# Mutating a Three-Helix Minibinder against a Streptomyces XRE-Family Regulator

The target is an XRE family transcriptional regulator from Streptomyces, and the sequence used here may be one domain of it. Proteins of this family typically bind DNA through a helix-turn-helix fold.

Target sequence: MPEPVETLAQWLRSLRGRSGQSYRRMAHYATANLHQQVPYLRFFHADRGERLPAWSTVRVYVRVCGGDEQHAYRLWKQAASAGEHRPSPPPLKPEFIRRPLDLLDAMRAMRGTRGEPGYRTLRELELLAGPGRLPRSTLGAVLSGRRMPSKDLLLTFVGLTAGVSPGSHKSLLWEEAWERADRYRRGSAS

The binder is a minibinder of 83 residues, built from three helices.

Starting binder sequence: SPEEIARLWAQVQAAFEEFERRRREVRREEGPGSQDFKTINENYRYVRGLIAKAEAAPPEAQEALLRKALEDLRVMLEDFRPR

Structure prediction before any mutation:
């Protein structure tokens, strides 16, 4: 019996197949016809079955492919409800972070899951950080994996989500983690 | 098995080299500032990260990571096929 996240993913892939869409065309369609800039990788990751995509992503996916939004919502809700026993590897401690993906995994884990104690929306985090410190659009792009955080954004984020004081030893470990991930990113650009 | 992992590495390397060639072609054909190049470049960085993760993983985890990298590369190669 497939897991509910995989059931949703299978249904989305089947819908895309029947619609004849590629992820490339879906991204263009969302921008051109729905005025929503949803990048390729967001659609791609939505139907891999590895994690629950955001409902907003599923809704756009289904609209672009001409699918049944009510059925999609039922499948999404079933997957969201079943998520209490979601085995995921623990994120690396900052000392062991070496790549941008490691950093992203750690940031997502520190934010936690909607509905759990301590979870804050992007708007709440932006407000708590103060003017200009955690712009909601930038933080959203970072947490979706579309861009690497700046060092300042990362340090502000860990301060709010994990209580890491500026200038502390833990803050230095996060700075060093950032520098290793940035060096890796720069070494991979050619 | 060690033989399966070696076979998967060979397949991933071949697919990644093809994707690198396609990335360079898109850059040349459409320019480094084009939306399609920005997209294929983001995909390239994503897959490169998967490969690096597989390289660092213990043998029991490598097979799953390599199968994922190969599947993702094949989907992306299809999306970016030349016209």

The site on the target combines aromatic surface with charge. Y23, R24, Y40, L41, F44 and H45 lie in target helices, while R48 and E50 lie in a loop. The starting binder meets them with helices 2 and 3. On helix 2, D36 forms a salt bridge with target R24, T39 and N43 pack on Y40, and Y46 packs on L41 and H45. On helix 3, K68 pairs with E50 and E71 with R48, while D72, V75, M76, D79 and F80 cover the aromatic patch and R24.

These effects are computational: the structures are modelled, and a prediction model's view of the interface, not a laboratory assay, decides each label. Each mutant is compared with the reference, the best design so far, which at first is the starting binder.

1. The first mutant is N43S. N43 sits on binder helix 2 and packs on target Y40. The mutation is predicted to be strongly deleterious, and the reference stays as it is. The model finds no trustworthy placement for this mutant, so S43 has no contacts to interpret. Serine is smaller than asparagine and offers Y40 less surface, but that alone hardly explains so large a loss.

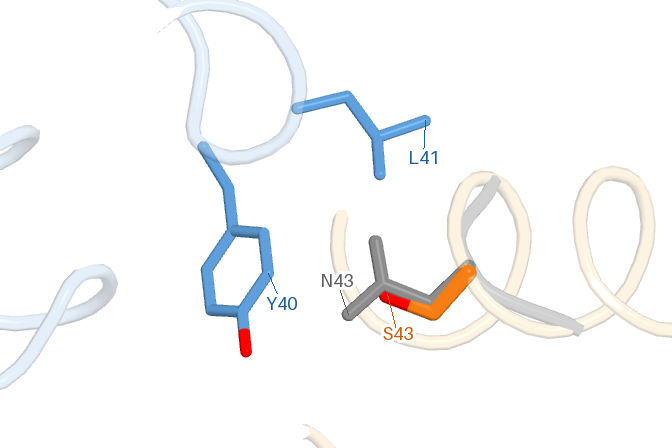
N43S laid onto the reference pose, with target Y40 and L41; here and in the other close-ups the old side chain is gray, the new one orange and the target's residues blue. Here and below, any dashes link polar atoms that lie close in one sampled model; the description keeps to bonds found in a majority of the models.

2. Next comes R48W, also on helix 2. The binder's R48 has no lasting contact with the target. Predicted binding is greatly reduced, and the reference is kept. Again the binder cannot be placed with confidence. The mutation trades a charged side chain for a large, mostly nonpolar one, but with no contact before and no reliable pose after, the interface does not explain the result.

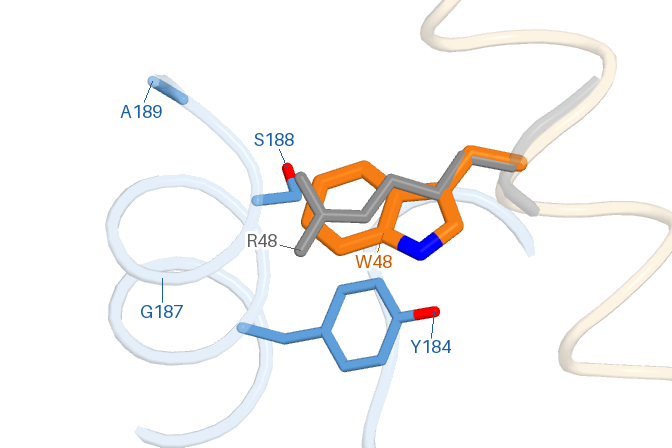
R48W laid onto the reference pose, with target Y184, G187, S188 and A189.

3. K53E reverses a charge farther along helix 2, at another residue without a steady target contact. This mutant is predicted to destabilize the complex severely, so the reference does not change. No dependable pose emerges. Swapping a positive charge for a negative one can disturb a protein away from its interface, but the contacts cannot show whether that happens here.

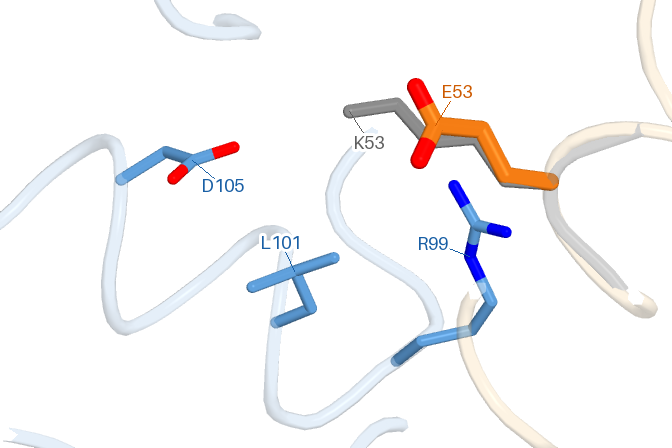
K53E laid onto the reference pose, with target R99, L101 and D105.

4. Here three mutations arrive together: R23H + A52P + K68R. R23 on helix 1 and A52 on helix 2 make no steady target contact, while K68 on helix 3 forms a salt bridge with target E50. The combination is predicted to be highly deleterious and is not carried forward. The modelled binder has no reliable position. Arginine keeps the positive charge at position 68, whereas proline fits poorly inside a helix, so A52P is a reasonable suspect, though the mutant does not isolate it.

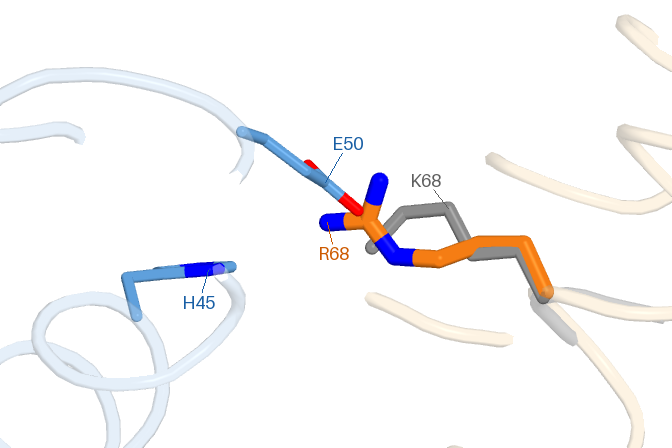
K68R laid onto the reference pose, with target H45 and E50.

5. T39W changes a helix 2 residue that packs on target Y40. Predicted binding is improved, and T39W becomes the new reference. The pose shifts, and W39 now packs on R24, A27, H28, P39 and Y40 of the target. The likely reason is size: tryptophan's broad aromatic side chain covers far more of this surface than threonine can.

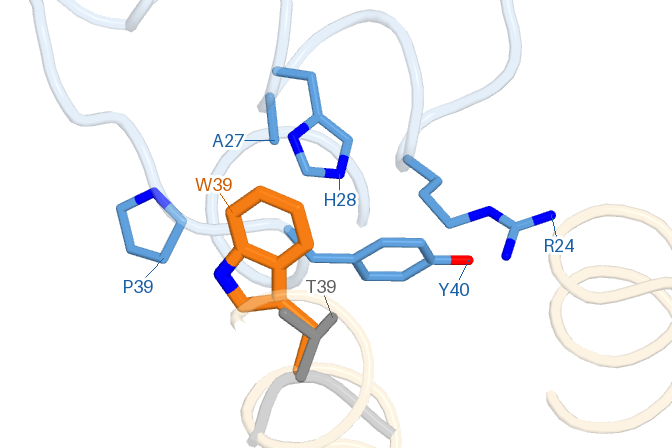
T39W, with target R24, A27, H28, P39 and Y40.

6. M76F is made on helix 3 of the T39W binder, where M76 packs on target F44. The mutation is predicted to be beneficial, and the reference now carries T39W + M76F. F76 packs on Y40, L41 and F44. A few contacts disappear elsewhere: D36 and W39 no longer pack on R24, nor D79 on Y23. An aromatic ring among the target's aromatic and aliphatic side chains probably outweighs those losses.

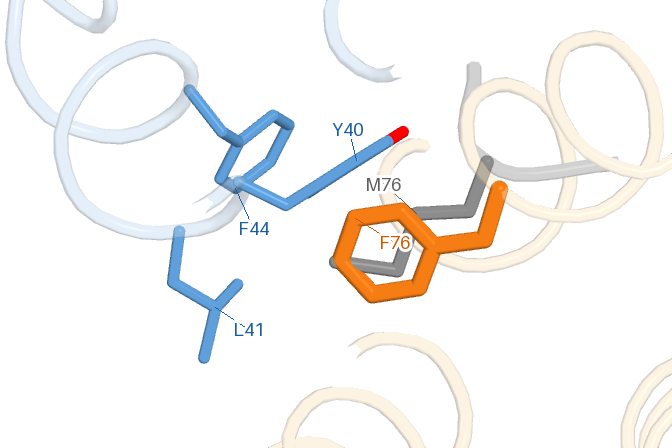
M76F, with target Y40, L41 and F44.

7. W39Y returns to helix 2, where W39 of the reference packs on target A27, H28, P39 and Y40. Predicted binding is reduced, and tryptophan stays. Y39 still packs on A27, H28 and Y40 but loses P39, while the binder's Q35 begins to pack on H28. Tyrosine is aromatic too, but smaller, and it probably covers the surface less completely.

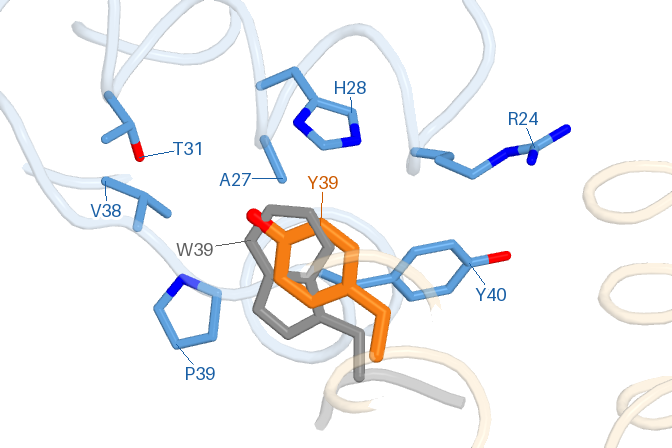
W39Y, with target R24, A27, H28, T31, V38, P39 and Y40.

8. In D36E, one acid replaces another on helix 2. D36 forms a salt bridge with target R24 and a hydrogen bond with H28. The mutant is predicted to destabilize the complex, so D36 is retained. Yet E36 keeps both interactions, and the side chain of D79 gains a hydrogen bond to the backbone of R24. The listed contacts therefore do not account for the loss; glutamate's extra length may simply fit less well.

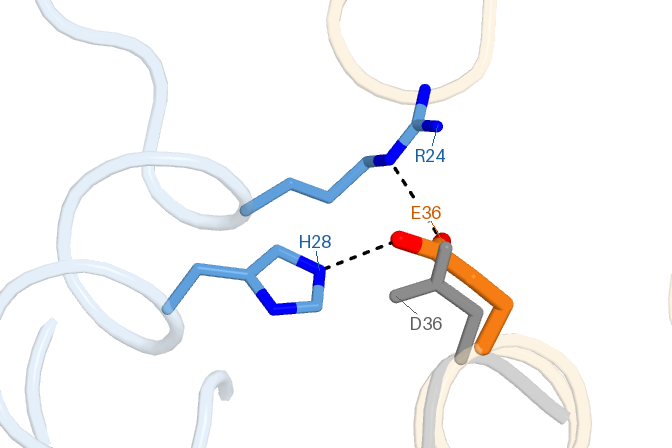
D36E, with target R24 and H28.

9. N43S + K68L + F80S alters three contact residues. In the reference, N43 packs on target Y40 and L41, K68 pairs with E50, and F80 on helix 3 packs on R24 and Y40. Together the mutations are predicted to be strongly deleterious, and none is kept. The pose shifts. S43 packs on Y40 and hydrogen-bonds to it, but L68 and S80 only graze E50 and R24. F76 and D79 lose their contacts with Y40, although D79 and R81 gain some around Y23 and R24. Losing a charge and an aromatic ring plausibly weakens the interface, but the mutations are not separated.

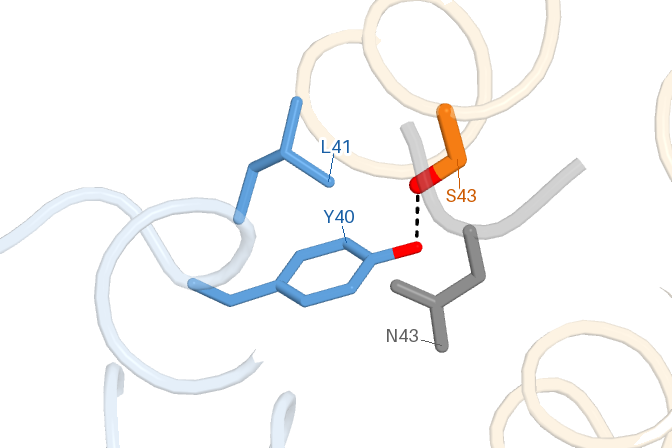
N43S from the triple mutant, with target Y40 and L41.

10. The next mutant is N43Y + Y46T + F76Y. N43 packs on target Y40 and L41, Y46 on L41, F44 and H45, and F76 on Y40, L41 and F44. The complex is predicted to be greatly destabilized, and the reference stands. No confident arrangement is left to examine. Y46T removes an aromatic ring from a largely nonpolar patch, which may contribute, but the effects of the three cannot be divided.

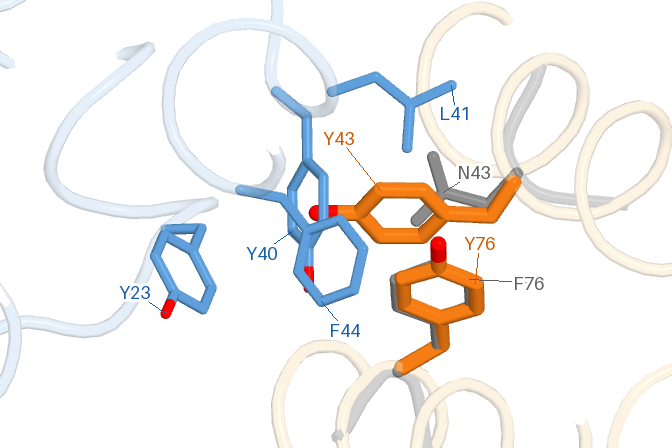
N43Y and F76Y laid onto the reference pose, with target Y23, Y40, L41 and F44.

11. E42Y + D72A + F80V spans helices 2 and 3. E42 lies at the edge of the interface, only just reaching target P39 and L41; D72 packs on F44, and F80 on R24 and Y40. Predicted binding falls sharply, and the reference is unchanged. The model offers no pose worth reading. Alanine and valine are smaller than the residues they replace, so lost packing is one possibility, but the combination assigns no blame.

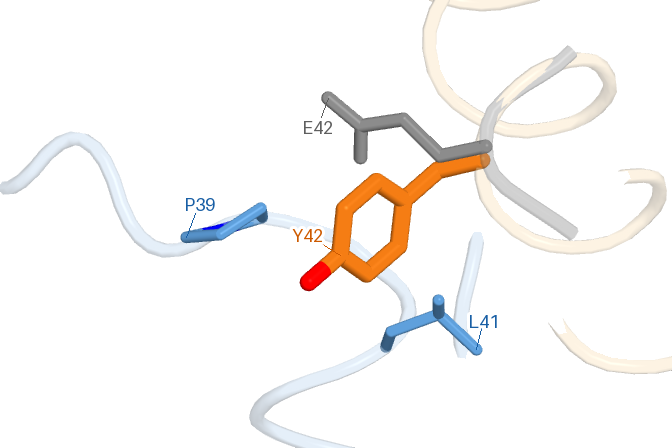
E42Y laid onto the reference pose, with target P39 and L41.

12. E71P + D72T + R81A lies toward the end of the binder. E71 forms a salt bridge with target R48, D72 packs on F44, and R81, in the loop after helix 3, lightly touches R24. The set is predicted to be highly deleterious and is dropped. The binder's placement becomes unreliable. Proline at position 71 removes a charge and is also a poor helix residue, which makes it a likely contributor, though not a proven one.

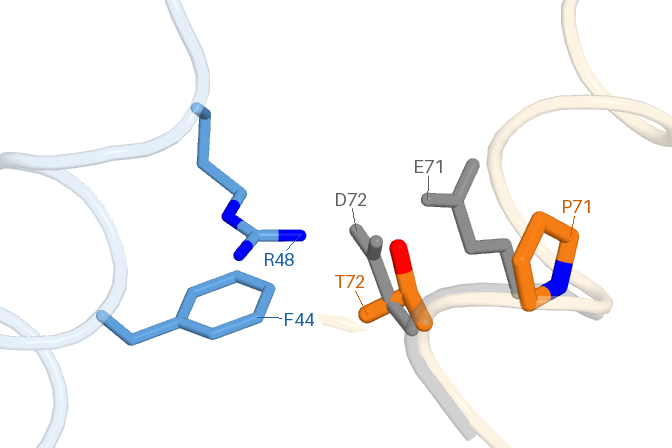
E71P and D72T laid onto the reference pose, with target F44 and R48.

13. E18A + N43S + E60A combines two residues that do not steadily touch the target, E18 on helix 1 and E60 on helix 3, with N43, which packs on Y40 and L41. This mutant is predicted to stabilize the complex, and all three mutations join the reference. S43 makes only slight contact with Y40 and L41. Elsewhere, E30 gains a salt bridge with R24, while D79 loses a hydrogen bond to the backbone of Y23. The new salt bridge may help, but which mutation matters remains unknown.

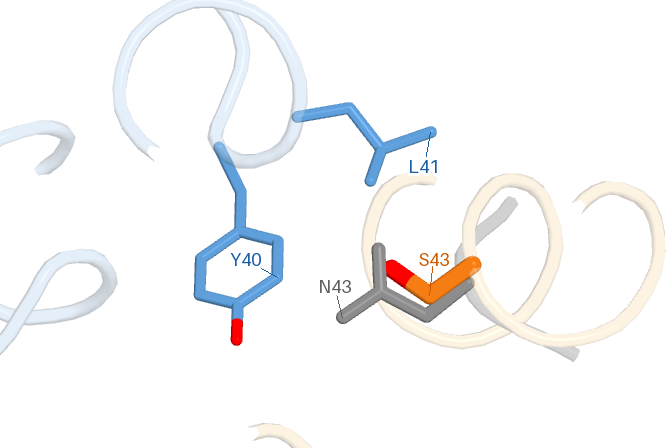
N43S from the triple mutant, with target Y40 and L41.

14. F80D places an acid on helix 3 where F80 packs on target R24 and Y40. Predicted binding is greatly reduced, and F80 remains. D80 does form a salt bridge with R24, and S43 gains a hydrogen bond to Y40, while D79 pairs with R16 and packs on S22. In exchange, E30 loses its salt bridge with R24, F76 its packing on Y40, and D79 its backbone hydrogen bond to R24. The new charge pairs probably do not repay the lost aromatic packing.

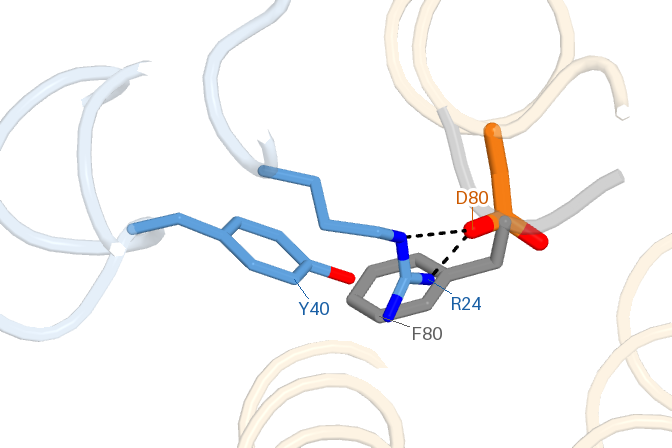
F80D, with target R24 and Y40.

15. E42Y is now made alone, at the helix 2 residue that just reaches target P39 and L41. It is predicted to be strongly deleterious, so the reference keeps glutamate. Y42 has a slight contact with L41 and none with P39. So small a change in contact does not explain so large an effect; the cost of exposing a bulkier, uncharged side chain is only a possibility.

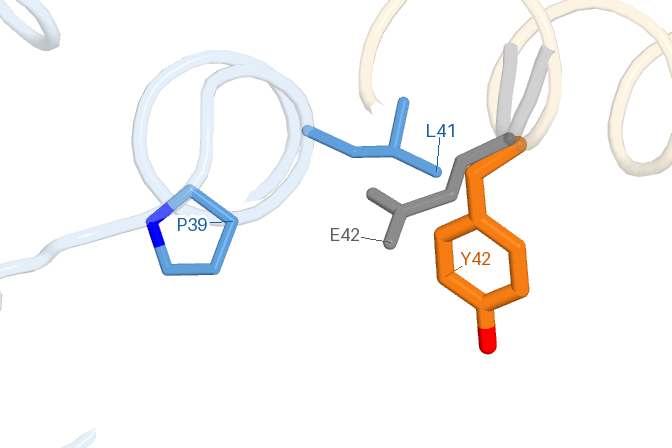
E42Y, with target P39 and L41.

16. D36V replaces the acid that forms a salt bridge with target R24 and a hydrogen bond with H28. The complex is predicted to be severely destabilized, and D36 stays. No trustworthy pose results. Valine can neither pair with a positive charge nor form a side-chain hydrogen bond, so both of these polar interactions would be lost, a plausible cause.

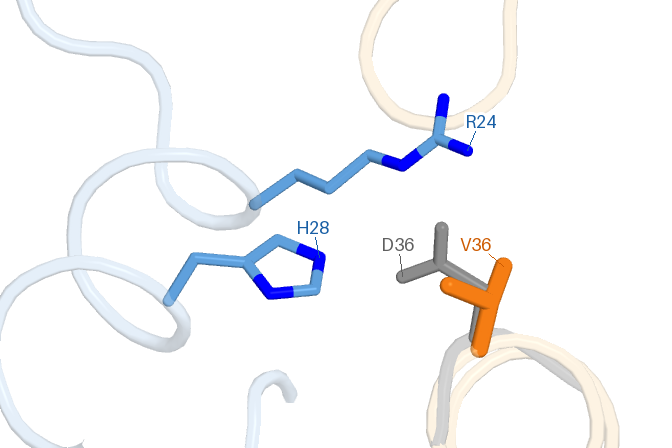
D36V laid onto the reference pose, with target R24 and H28.

17. K68Y changes the helix 3 lysine that forms a salt bridge with target E50. Predicted binding is greatly reduced, and the mutation is not adopted. Y68 packs on R123 and L127, in a different part of the target, so the modelled contact has left the original site. Tyrosine cannot supply the positive charge that pairs with E50, which may help explain why the original placement is lost.

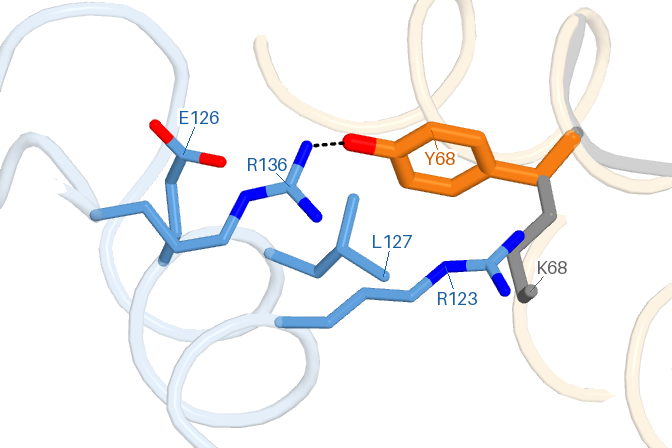
K68Y with the old binder laid onto the new pose, with target R123, E126, L127 and R136.

The best design overall is the reference carrying E18A, T39W, N43S, E60A and M76F. Its predicted binding is far better than that of the starting binder, and its modelled interface is confident.

Final binder sequence: SPEEIARLWAQVQAAFEAFERRRREVRREEGPGSQDFKWINESYRYVRGLIAKAEAAPPAAQEALLRKALEDLRVFLEDFRPR

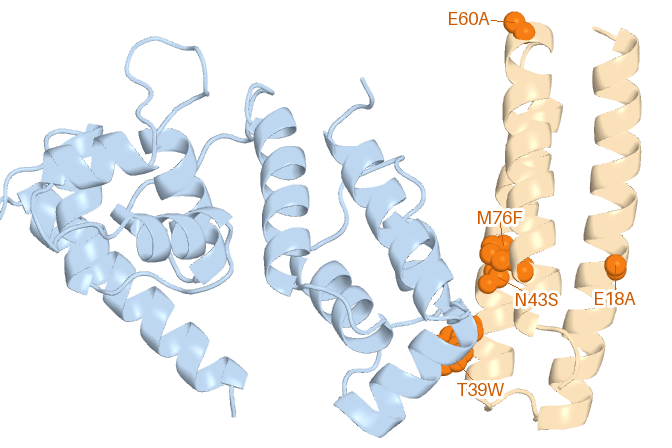
The whole final complex, with the target pale blue, the binder pale orange and the side chains that differ from the start shown as orange spheres.

What does this target want from a binder? The predictions favor a broad aromatic surface framed by well-placed charges. Position 39 wants a large aromatic side chain: tryptophan, which packs on A27, H28, P39 and Y40, is preferred to both tyrosine and threonine. Position 76 favors phenylalanine over methionine against Y40, L41 and F44; tyrosine there was tried only in a failing combination. Position 80 also favors phenylalanine, since aspartate alone is strongly unfavorable even though it pairs with R24.

Among the charges, position 36 wants aspartate facing R24 and H28. Glutamate is predicted to be worse and valine much worse, so both charge and length seem to matter. Position 68 wants lysine opposite E50: tyrosine alone is strongly unfavorable, while arginine and leucine were tested only alongside other mutations. Y46, E71 and D72 also make contacts worth keeping, but their replacements were never isolated.

Position 43 depends on context. Serine is predicted to be harmful alone in the starting binder, yet it belongs to a favorable combination later, so it is no general rule. Residues outside the main contacts matter as well: R48W, K53E and E42Y are each strongly unfavorable alone, for reasons the contacts do not reveal. The safest course is to avoid trading aromatic packing for an extra charge, removing the partners of R24 or E50, or assuming that a residue with little contact is free to change. Proline within a helix also deserves caution, although both examples came in combinations.